Researcher: The target is a cupin type-2 domain-containing protein from Alphaproteobacteria, with this sequence: MKKLNIPAAFDRIPEPWSPHIAARVNSQEVRLAKIEGSFDWHFHDGVDELFFVVKGRFVMRFRDHDVAMEEGDMIVVPANVEHMPVAGEECWVMLVEDAGTRNTGDKVTRLTRSDLPIL

The starting design is an 81-residue minibinder: MKEYLFIAFPNKDDPNKVRGVAFKFDKSDDDKVIAEKLETRYGIEVKKLADGGYDLSGFVRVEASSQAEAERLAKAELAAQ

A model of the two together, with the target as the first chain:
Amino acid sequence: MKKLNIPAAFDRIPEPWSPHIAARVNSQEVRLAKIEGSFDWHFHDGVDELFFVVKGRFVMRFRDHDVAMEEGDMIVVPANVEHMPVAGEECWVMLVEDAGTRNTGDKVTRLTRSDLPIL
Amino acid sequence: MKEYLFIAFPNKDDPNKVRGVAFKFDKSDDDKVIAEKLETRYGIEVKKLADGGYDLSGFVRVEASSQAEAERLAKAELAAQ
Repeated sequence: MKKLNIPAAFDRIPEPWSPHIAARVNSQEVRLAKIEGSFDWHFHDGVDELFFVVKGRFVMRFRDHDVAMEEGDMIVVPANVEHMPVAGEECWVMLVEDAGTRNTGDKVTRLTRSDLPIL
Repeated sequence: MKEYLFIAFPNKDDPNKVRGVAFKFDKSDDDKVIAEKLETRYGIEVKKLADGGYDLSGFVRVEASSQAEAERLAKAELAAQ
């Protein structure tokens, strides 16, 4: 059993779009990531994904609308819903999703990360 | 004060409601560096001009104390156009 201070843990994340595993709760994985710029359009087959803003702000883009996300905001992106986060400055997010979920979802791209680092 | 360039997302349901992000760039960045950051971070292709420059005329630039303020200022400027 290990305590993690979430804001402090981001000092150990060197680059954007590099999710790090903070904890596992049963089959769910808590990940931390820095985001800056645009990710890829993607969806997660059969997996809901929670985003929580620890610091900063971003826009979650959906194909038919956009949701502005600010510090303290949380959203659950349902399974199979295509989305793309976009941040104008470095933004710190916490993610919750099924363990083993590919960060780029339905696609393998240059942003795909395997064997995520553990905090 | 910080330097921002607003990247707008069109709103299909209400074209008068503009969403977007204020991209922060360094005061020392020239247009080439700004264009390179737009391409690498956002996948935005910036048109090159005949003189070797970069066409950034389609983006609103603002000086603001925060990203949120920059977004408000840029949206106000776009609404006035």

How does it sit on the target?

Modeller: Every structure and outcome here is a computed prediction, not a laboratory measurement. The binder's F9, V21 and Y42 gather around the target's V86, with F9 and V21 also covering its V59. Binder K24 and R41 form backbone hydrogen bonds with target G88 and S38, respectively. Salt bridges join binder R41 to target E36, and binder E71 to target R57.

Researcher: True or false: with R19→K, Y42→P, Q67→P and A68→E, the binder no longer binds as well as the starting design.

Modeller: True, it is predicted to bind far less well, with no reliable placement. Y42 loses the ring that lies against target G37 and V86, and prolines enter both helices. Proline lacks a backbone amide hydrogen, so helix disruption is plausible, though no mutation is isolated.

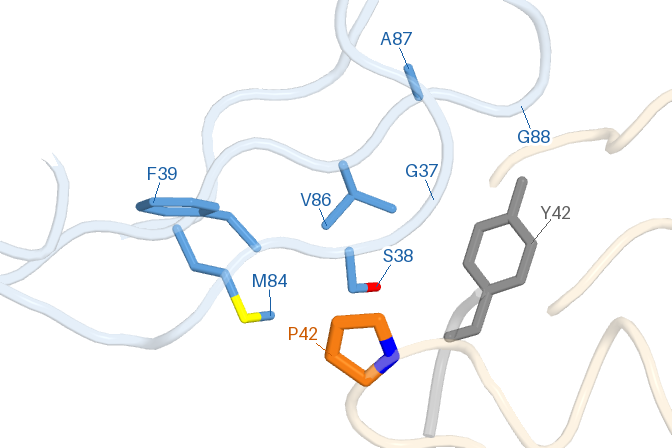
Y42→P overlaid on the earlier pose near target G37, V86 and A87, with the old side chain gray, the new one orange and target residues blue. Dashes in these pictures mark polar contacts in a single prediction; some don't hold up in repeat predictions, and the text doesn't count them.

Researcher: Is the effect of K24→L and G43→R on affinity positive, negative, or null?

Modeller: Negative, in the prediction. On strand 2, L24 keeps lysine's contacts with target G88 and E89. In a loop, R43 gains a salt bridge to target D40 but approaches the target's positive R110. Repulsion might contribute, but the contacts don't settle the cause.

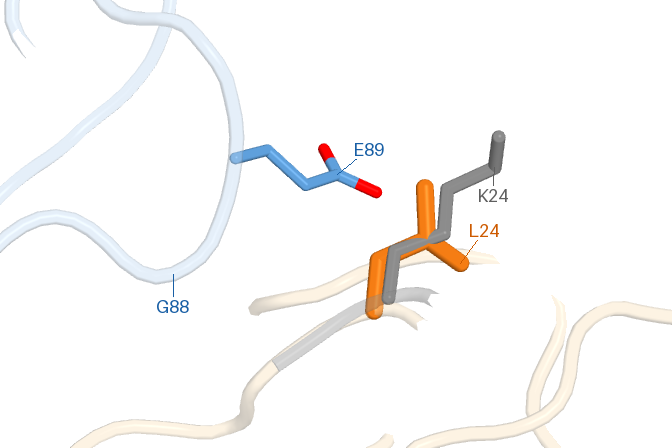
K24→L beside target G88 and E89.

Researcher: If the starting design acquires F9→I, V21→T, A22→G and E71→R, which direction would binding move?

Modeller: Sharply downward, most likely, and no dependable pose emerges. F9→I and V21→T weaken the hydrophobic cover over target V59 and V86, glycine may loosen strand 2, and E71→R puts a positive charge opposite target R57. Any of these could matter.

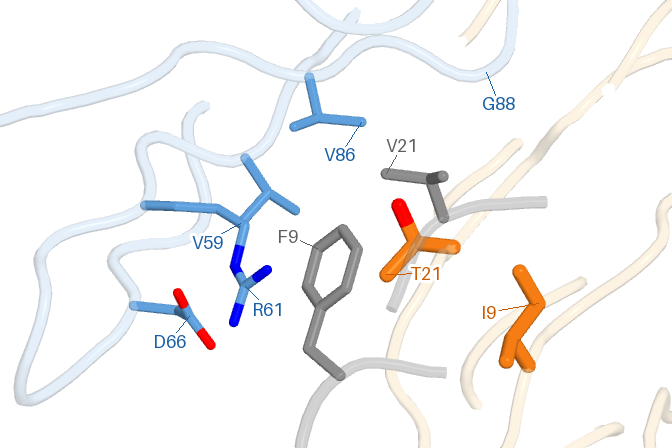
V21→T and F9→I overlaid on the earlier pose near target V59, R61 and V86.

Researcher: If we make K24→L, A35→P, Y42→Q and R72→A, do we lose affinity?

Modeller: Yes, predicted affinity falls steeply, leaving the placement uncertain. Binder A35 and R72 have no stable target contact, but proline could distort helix 1. Glutamine also seems a poor substitute for Y42's flat ring against target G37 and V86.

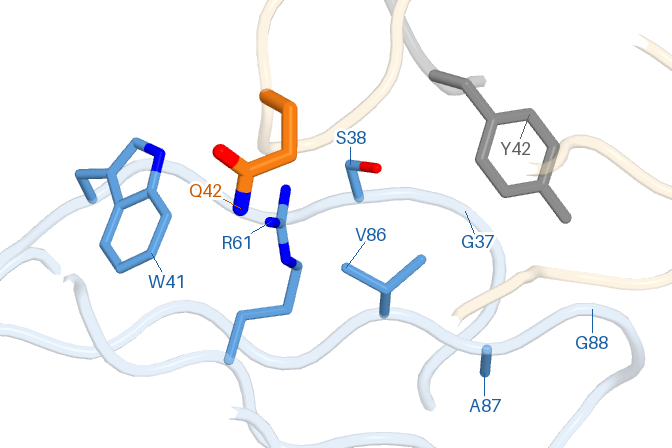
Y42→Q overlaid on the earlier pose near target G37, V86 and A87.

Researcher: True or false: A8→P, R19→S, G43→R and Q67→N leave it binding less well.

Modeller: False; predicted binding is far better, and this candidate becomes the current lead. In the binder's loops, S19 hydrogen-bonds to target D66 and R43 pairs with target D40. On helix 2, the shorter N67 hydrogen-bonds to target R57, and A68 settles against that arginine too. P8 stays off the interface, while K24's contacts and R41's salt bridge disappear. The new polar contacts may outweigh those losses, but no single mutation earns the credit, and G43→R also appears in a weaker candidate.

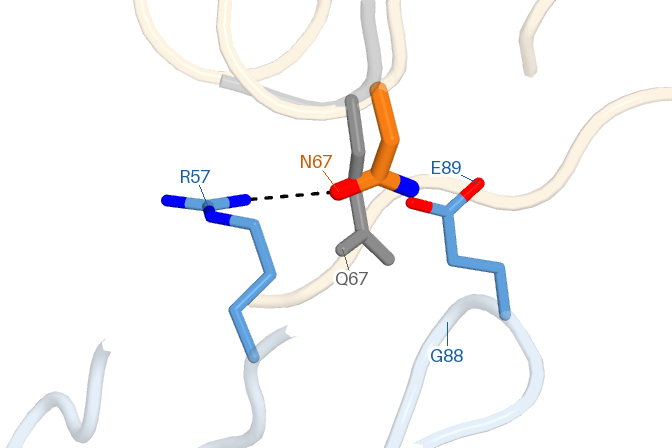
Q67→N beside target R57, G88 and E89.

Researcher: Are G20→A and E71→Q together positive, negative, or null for the current lead?

Modeller: Strongly negative in the prediction, without a trustworthy pose. Neutral glutamine cannot keep the salt bridge from helix 2 to target R57. Alanine might also crowd strand 2, where G20 only grazes target V59.

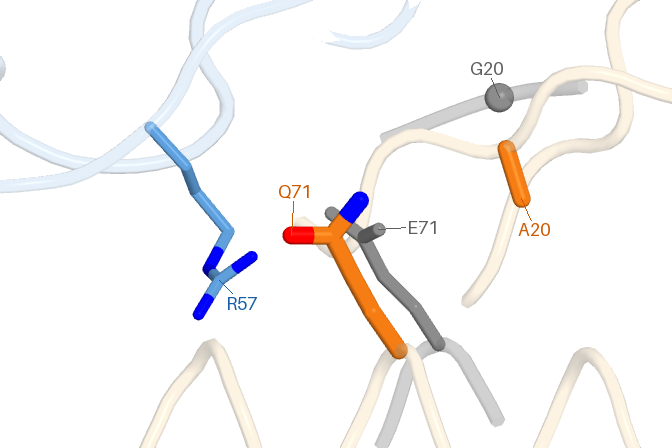
E71→Q and G20→A, shown with target R57.

Researcher: Suppose the current lead acquires I34→R, R41→Y, Y42→P and N67→P. Where does binding go?

Modeller: Far downward, most likely. On helix 1, R34 stays clear of the target and Y41 touches target G37, but P42 gives up tyrosine's hold on target V86, A87 and G88 for S38 and F39. P67 loses the hydrogen bond to target R57. The new contacts apparently cannot offset these losses and possible helix strain.

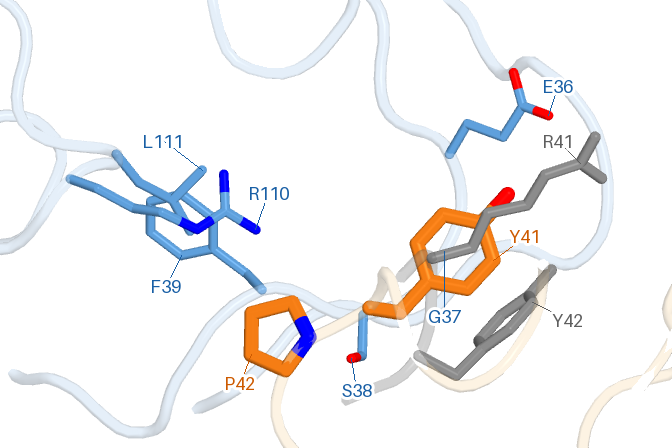
Y42→P and R41→Y near target G37, S38 and F39, with the old binder overlaid on the new pose.

Researcher: Do we lose affinity with S19→N and V21→H?

Modeller: Yes, modelled affinity falls. N19 loses touch with target D66. On strand 2, H21 reaches target R57 and F58 and hydrogen-bonds to G88, but both it and binder F9 leave target V86. A compact hydrophobic residue may suit that patch better, though the loss at D66 could also be responsible.

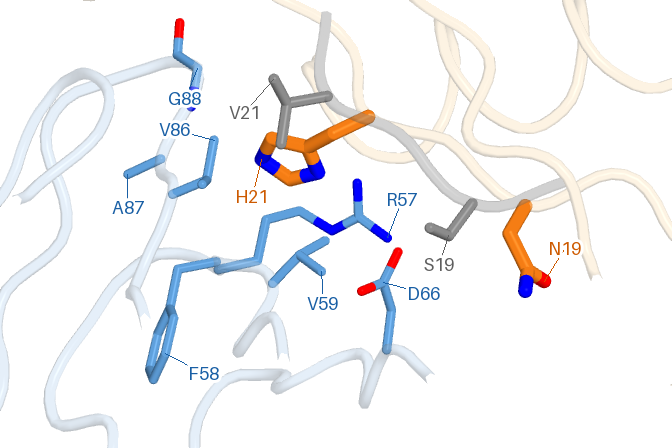
V21→H and S19→N near target R57, V59, D66 and V86.

Researcher: True or false: A22→I with E71→D binds less well than the current lead.

Modeller: True, far less well by prediction, and its position is unresolved. Aspartate keeps the charge but may be too short to reach target R57. Alternatively, isoleucine may be too bulky on strand 2, where A22 just brushes target G88 and E89.

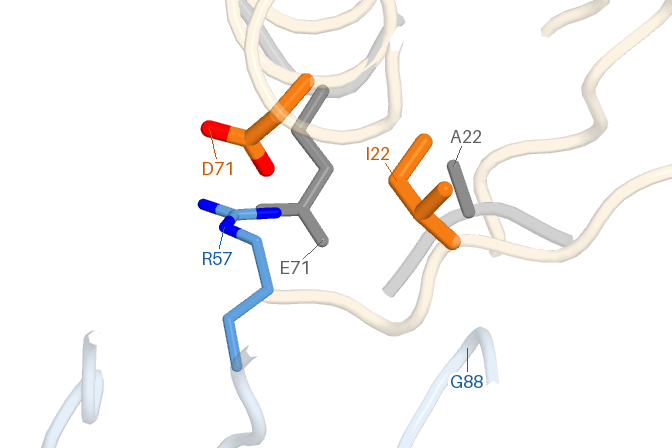
A22→I and E71→D overlaid on the earlier pose near target R57 and G88.

Researcher: Is the effect of F9→H, R41→I, Y42→N and A68→E positive, negative, or null?

Modeller: Heavily negative, as computed, with no credible pose. Binder F9 and Y42 both become more polar, probably weakening the cover over target V86. Glutamate at 68 could in principle pair with target R57, but there is no reliable structure to show it.

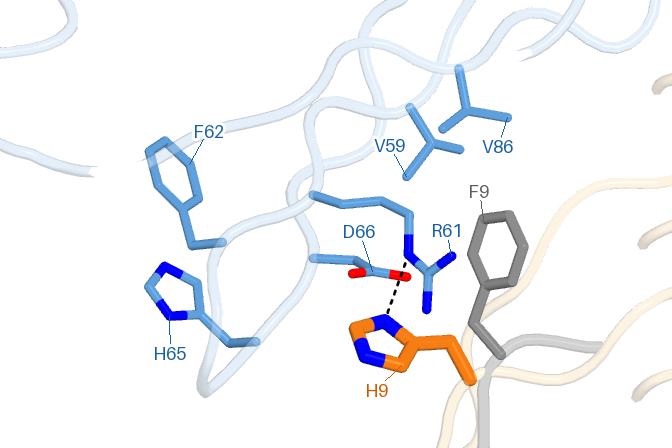
F9→H near target V59, R61 and V86.

Researcher: Which way would A22→V and R43→K move binding?

Modeller: A long way down, most likely. K43 keeps the salt bridge to target D40, and V22 still only skims the target. Elsewhere, binder N67 and A68 lose their contacts with target R57. A subtle repositioning may be the cost, since the local contacts hardly explain so large a drop.

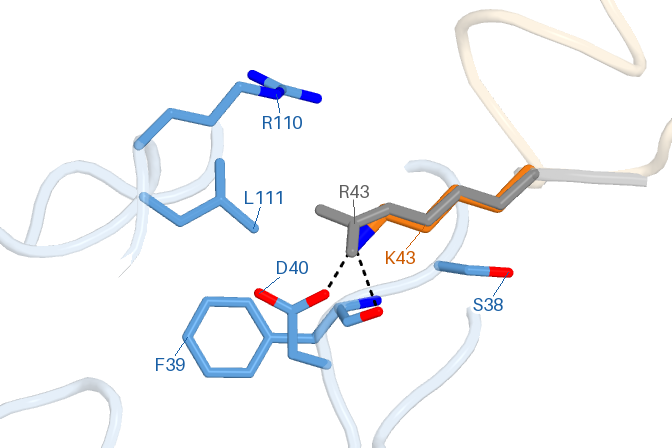
R43→K near target F39, D40 and R110.

Researcher: If we make K24→L and V33→T, do we lose affinity?

Modeller: No, we gain predicted affinity, and this becomes the current lead. L24 restores the backbone hydrogen bond to target G88 and rests against E89, while T33 on helix 1 makes no stable contact. Binder Y4 also gains a hydrogen bond to target E89, and F23 reaches target V86. Leucine may help seat strand 2, but its effect isn't isolated, and its earlier showing with G43→R suggests that context matters.

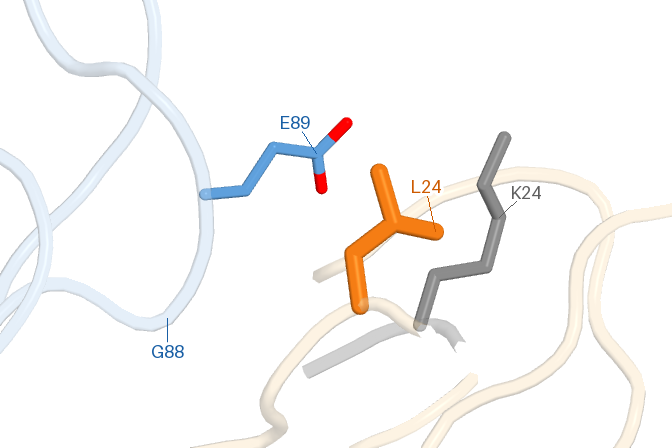
K24→L next to target G88 and E89.

Researcher: True or false: with F9→W and F23→Y, binding falls short of the current lead.

Modeller: True, by a wide predicted margin. The binder shifts: W9 moves from target R61 to H65 and D66, while Y23 leaves target V86 and G88 for V59 and a hydrogen bond to D66. Binder S19 loses that aspartate. The larger side chains apparently don't fit the previous arrangement.

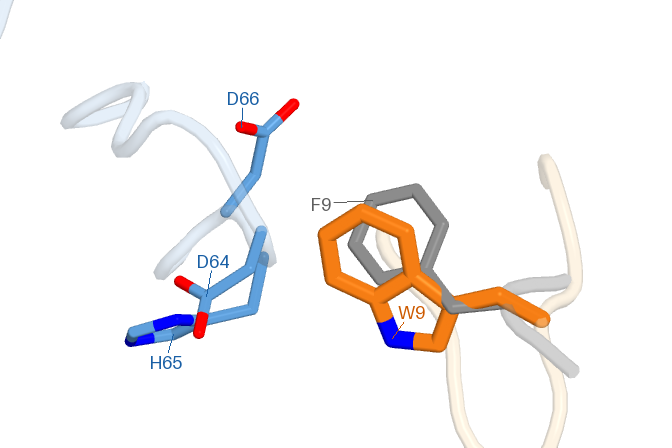
F9→W near target D64, H65 and D66, with the old binder overlaid on the new pose.

Researcher: Are K2→R, F9→I, Y42→R and A68→S positive, negative, or null together?

Modeller: Very negative in the prediction, with no settled placement. K2→R preserves the strand 1 charge that pairs with target E89. Likelier causes are the lost rings, F9's against target R61 and Y42's against target E36 and G37, although the mutations can't be separated.

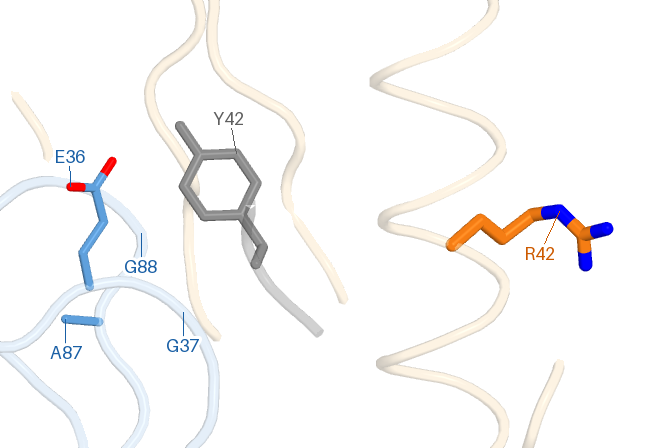
Y42→R overlaid on the earlier pose near target E36, G37 and G88.

Researcher: If the current lead takes F9→K, F23→I, Y42→H and N67→P, where would binding move?

Modeller: Steeply downward, most likely, and the pose is uncertain. Aromatic contacts are removed or altered all at once, and K9 brings positive charge toward target R61. Proline also cannot supply N67's side-chain hydrogen bonds to target R57 and E89.

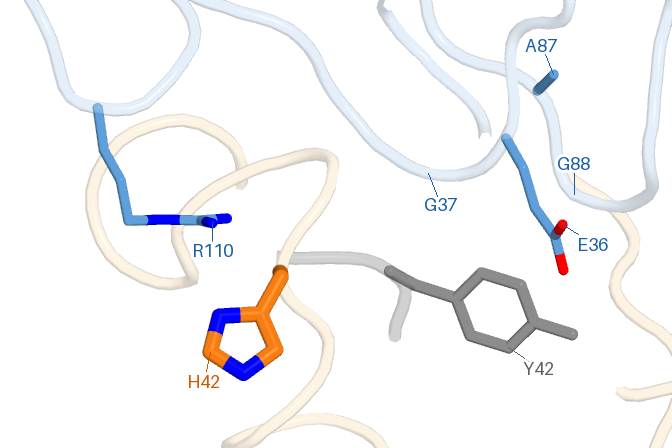
Y42→H overlaid on the earlier pose near target E36, G37 and G88.

Researcher: Do R43→D and I44→R cost affinity?

Modeller: Yes, computed affinity falls greatly. In the current lead, R43 pairs with target D40, hydrogen-bonds to the target backbone at S38 and F39, and leans on L111. Neither new loop residue holds a target contact. Repulsion between binder D43 and target D40 is a reasonable explanation, though R44 may contribute.

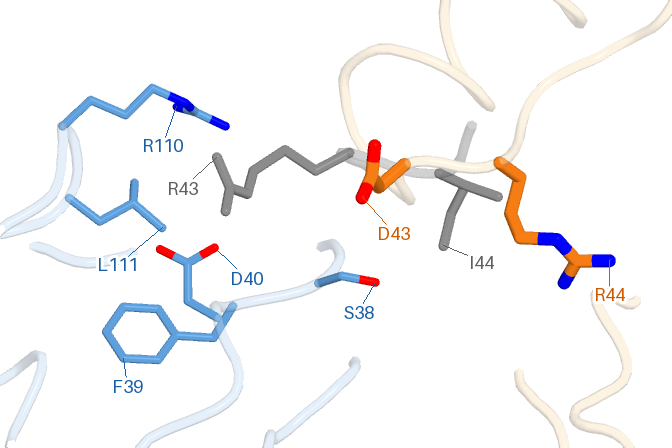
R43→D and I44→R near target S38, D40 and L111.

Researcher: True or false: Y4→L, L24→A, N67→D and E71→M weaken binding.

Modeller: True, the predicted loss is large, with no convincing pose. Leucine cannot make Y4's hydrogen bond to target E89, A24 offers that residue less surface, and D67 puts a like charge near it. Methionine also removes the charge that pairs with target R57.

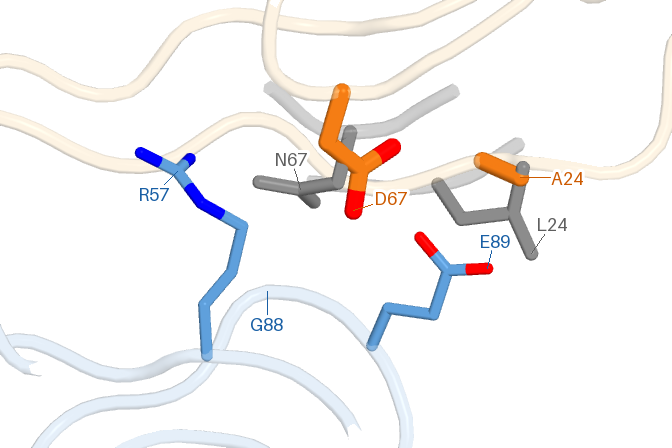
N67→D and L24→A overlaid on the earlier pose near target R57, G88 and E89.

Researcher: Is the effect of L24→R and Y42→T positive, negative, or null?

Modeller: Markedly negative, as modelled. R24 loses the backbone bond to target G88 and forms no salt bridge with E89. T42 merely grazes target S38, whereas tyrosine touches both the target loop around G37 and the one around G88. Threonine is probably too short to span them.

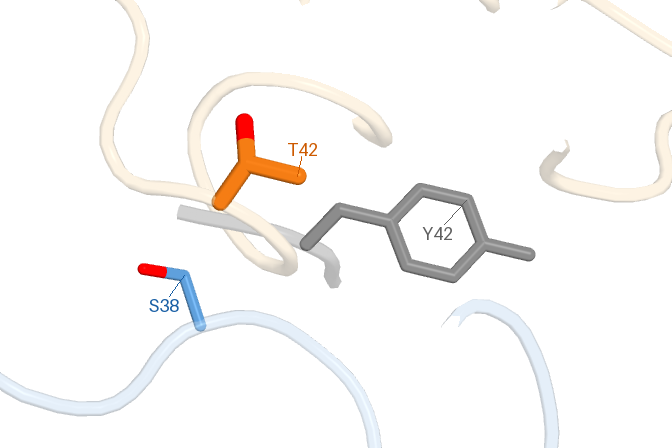
Y42→T beside target S38, with the old binder overlaid on the new pose.

Researcher: Which design comes out best overall?

Modeller: The one carrying A8→P, R19→S, G43→R and Q67→N, followed by K24→L and V33→T. It is predicted to bind far better than the start, with a confidently modelled interface. Its sequence is: MKEYLFIPFPNKDDPNKVSGVAFLFDKSDDDKTIAEKLETRYRIEVKKLADGGYDLSGFVRVEASSNAEAERLAKAELAAQ

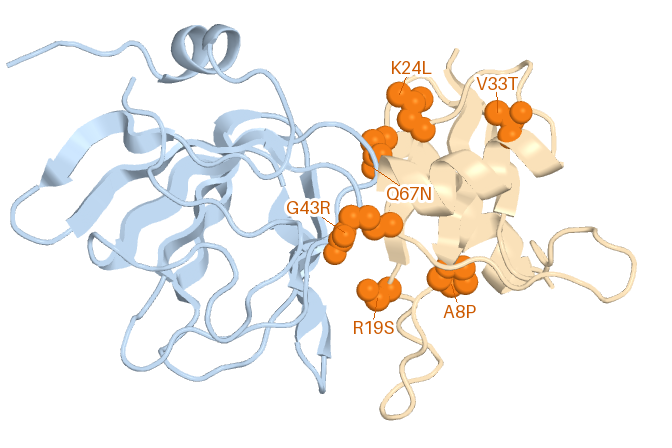
The final complex, with the target pale blue, the binder pale orange and side chains that differ from the start as orange spheres.

Researcher: What does this target want from a binder?

Modeller: The predictions favor a hydrophobic centre: compact V21 and aromatic F23 over target V86, F9 against target R61, and Y42 spanning the target loops at G37 and G88. Backbone hydrogen bonds tie binder L24 to target G88 and binder Y42 to target S38.

Around that centre, they favor matched polar partners: binder E71 and N67 for target R57, R43 for target D40, small S19 for target D66, and K2 and Y4 for target E89.

They disfavor prolines in the helices, more bulk at binder position 22, and replacing F9, Y42, R43 or E71, even with a similar residue. Because these mutations all come in combinations, each preference is an inference.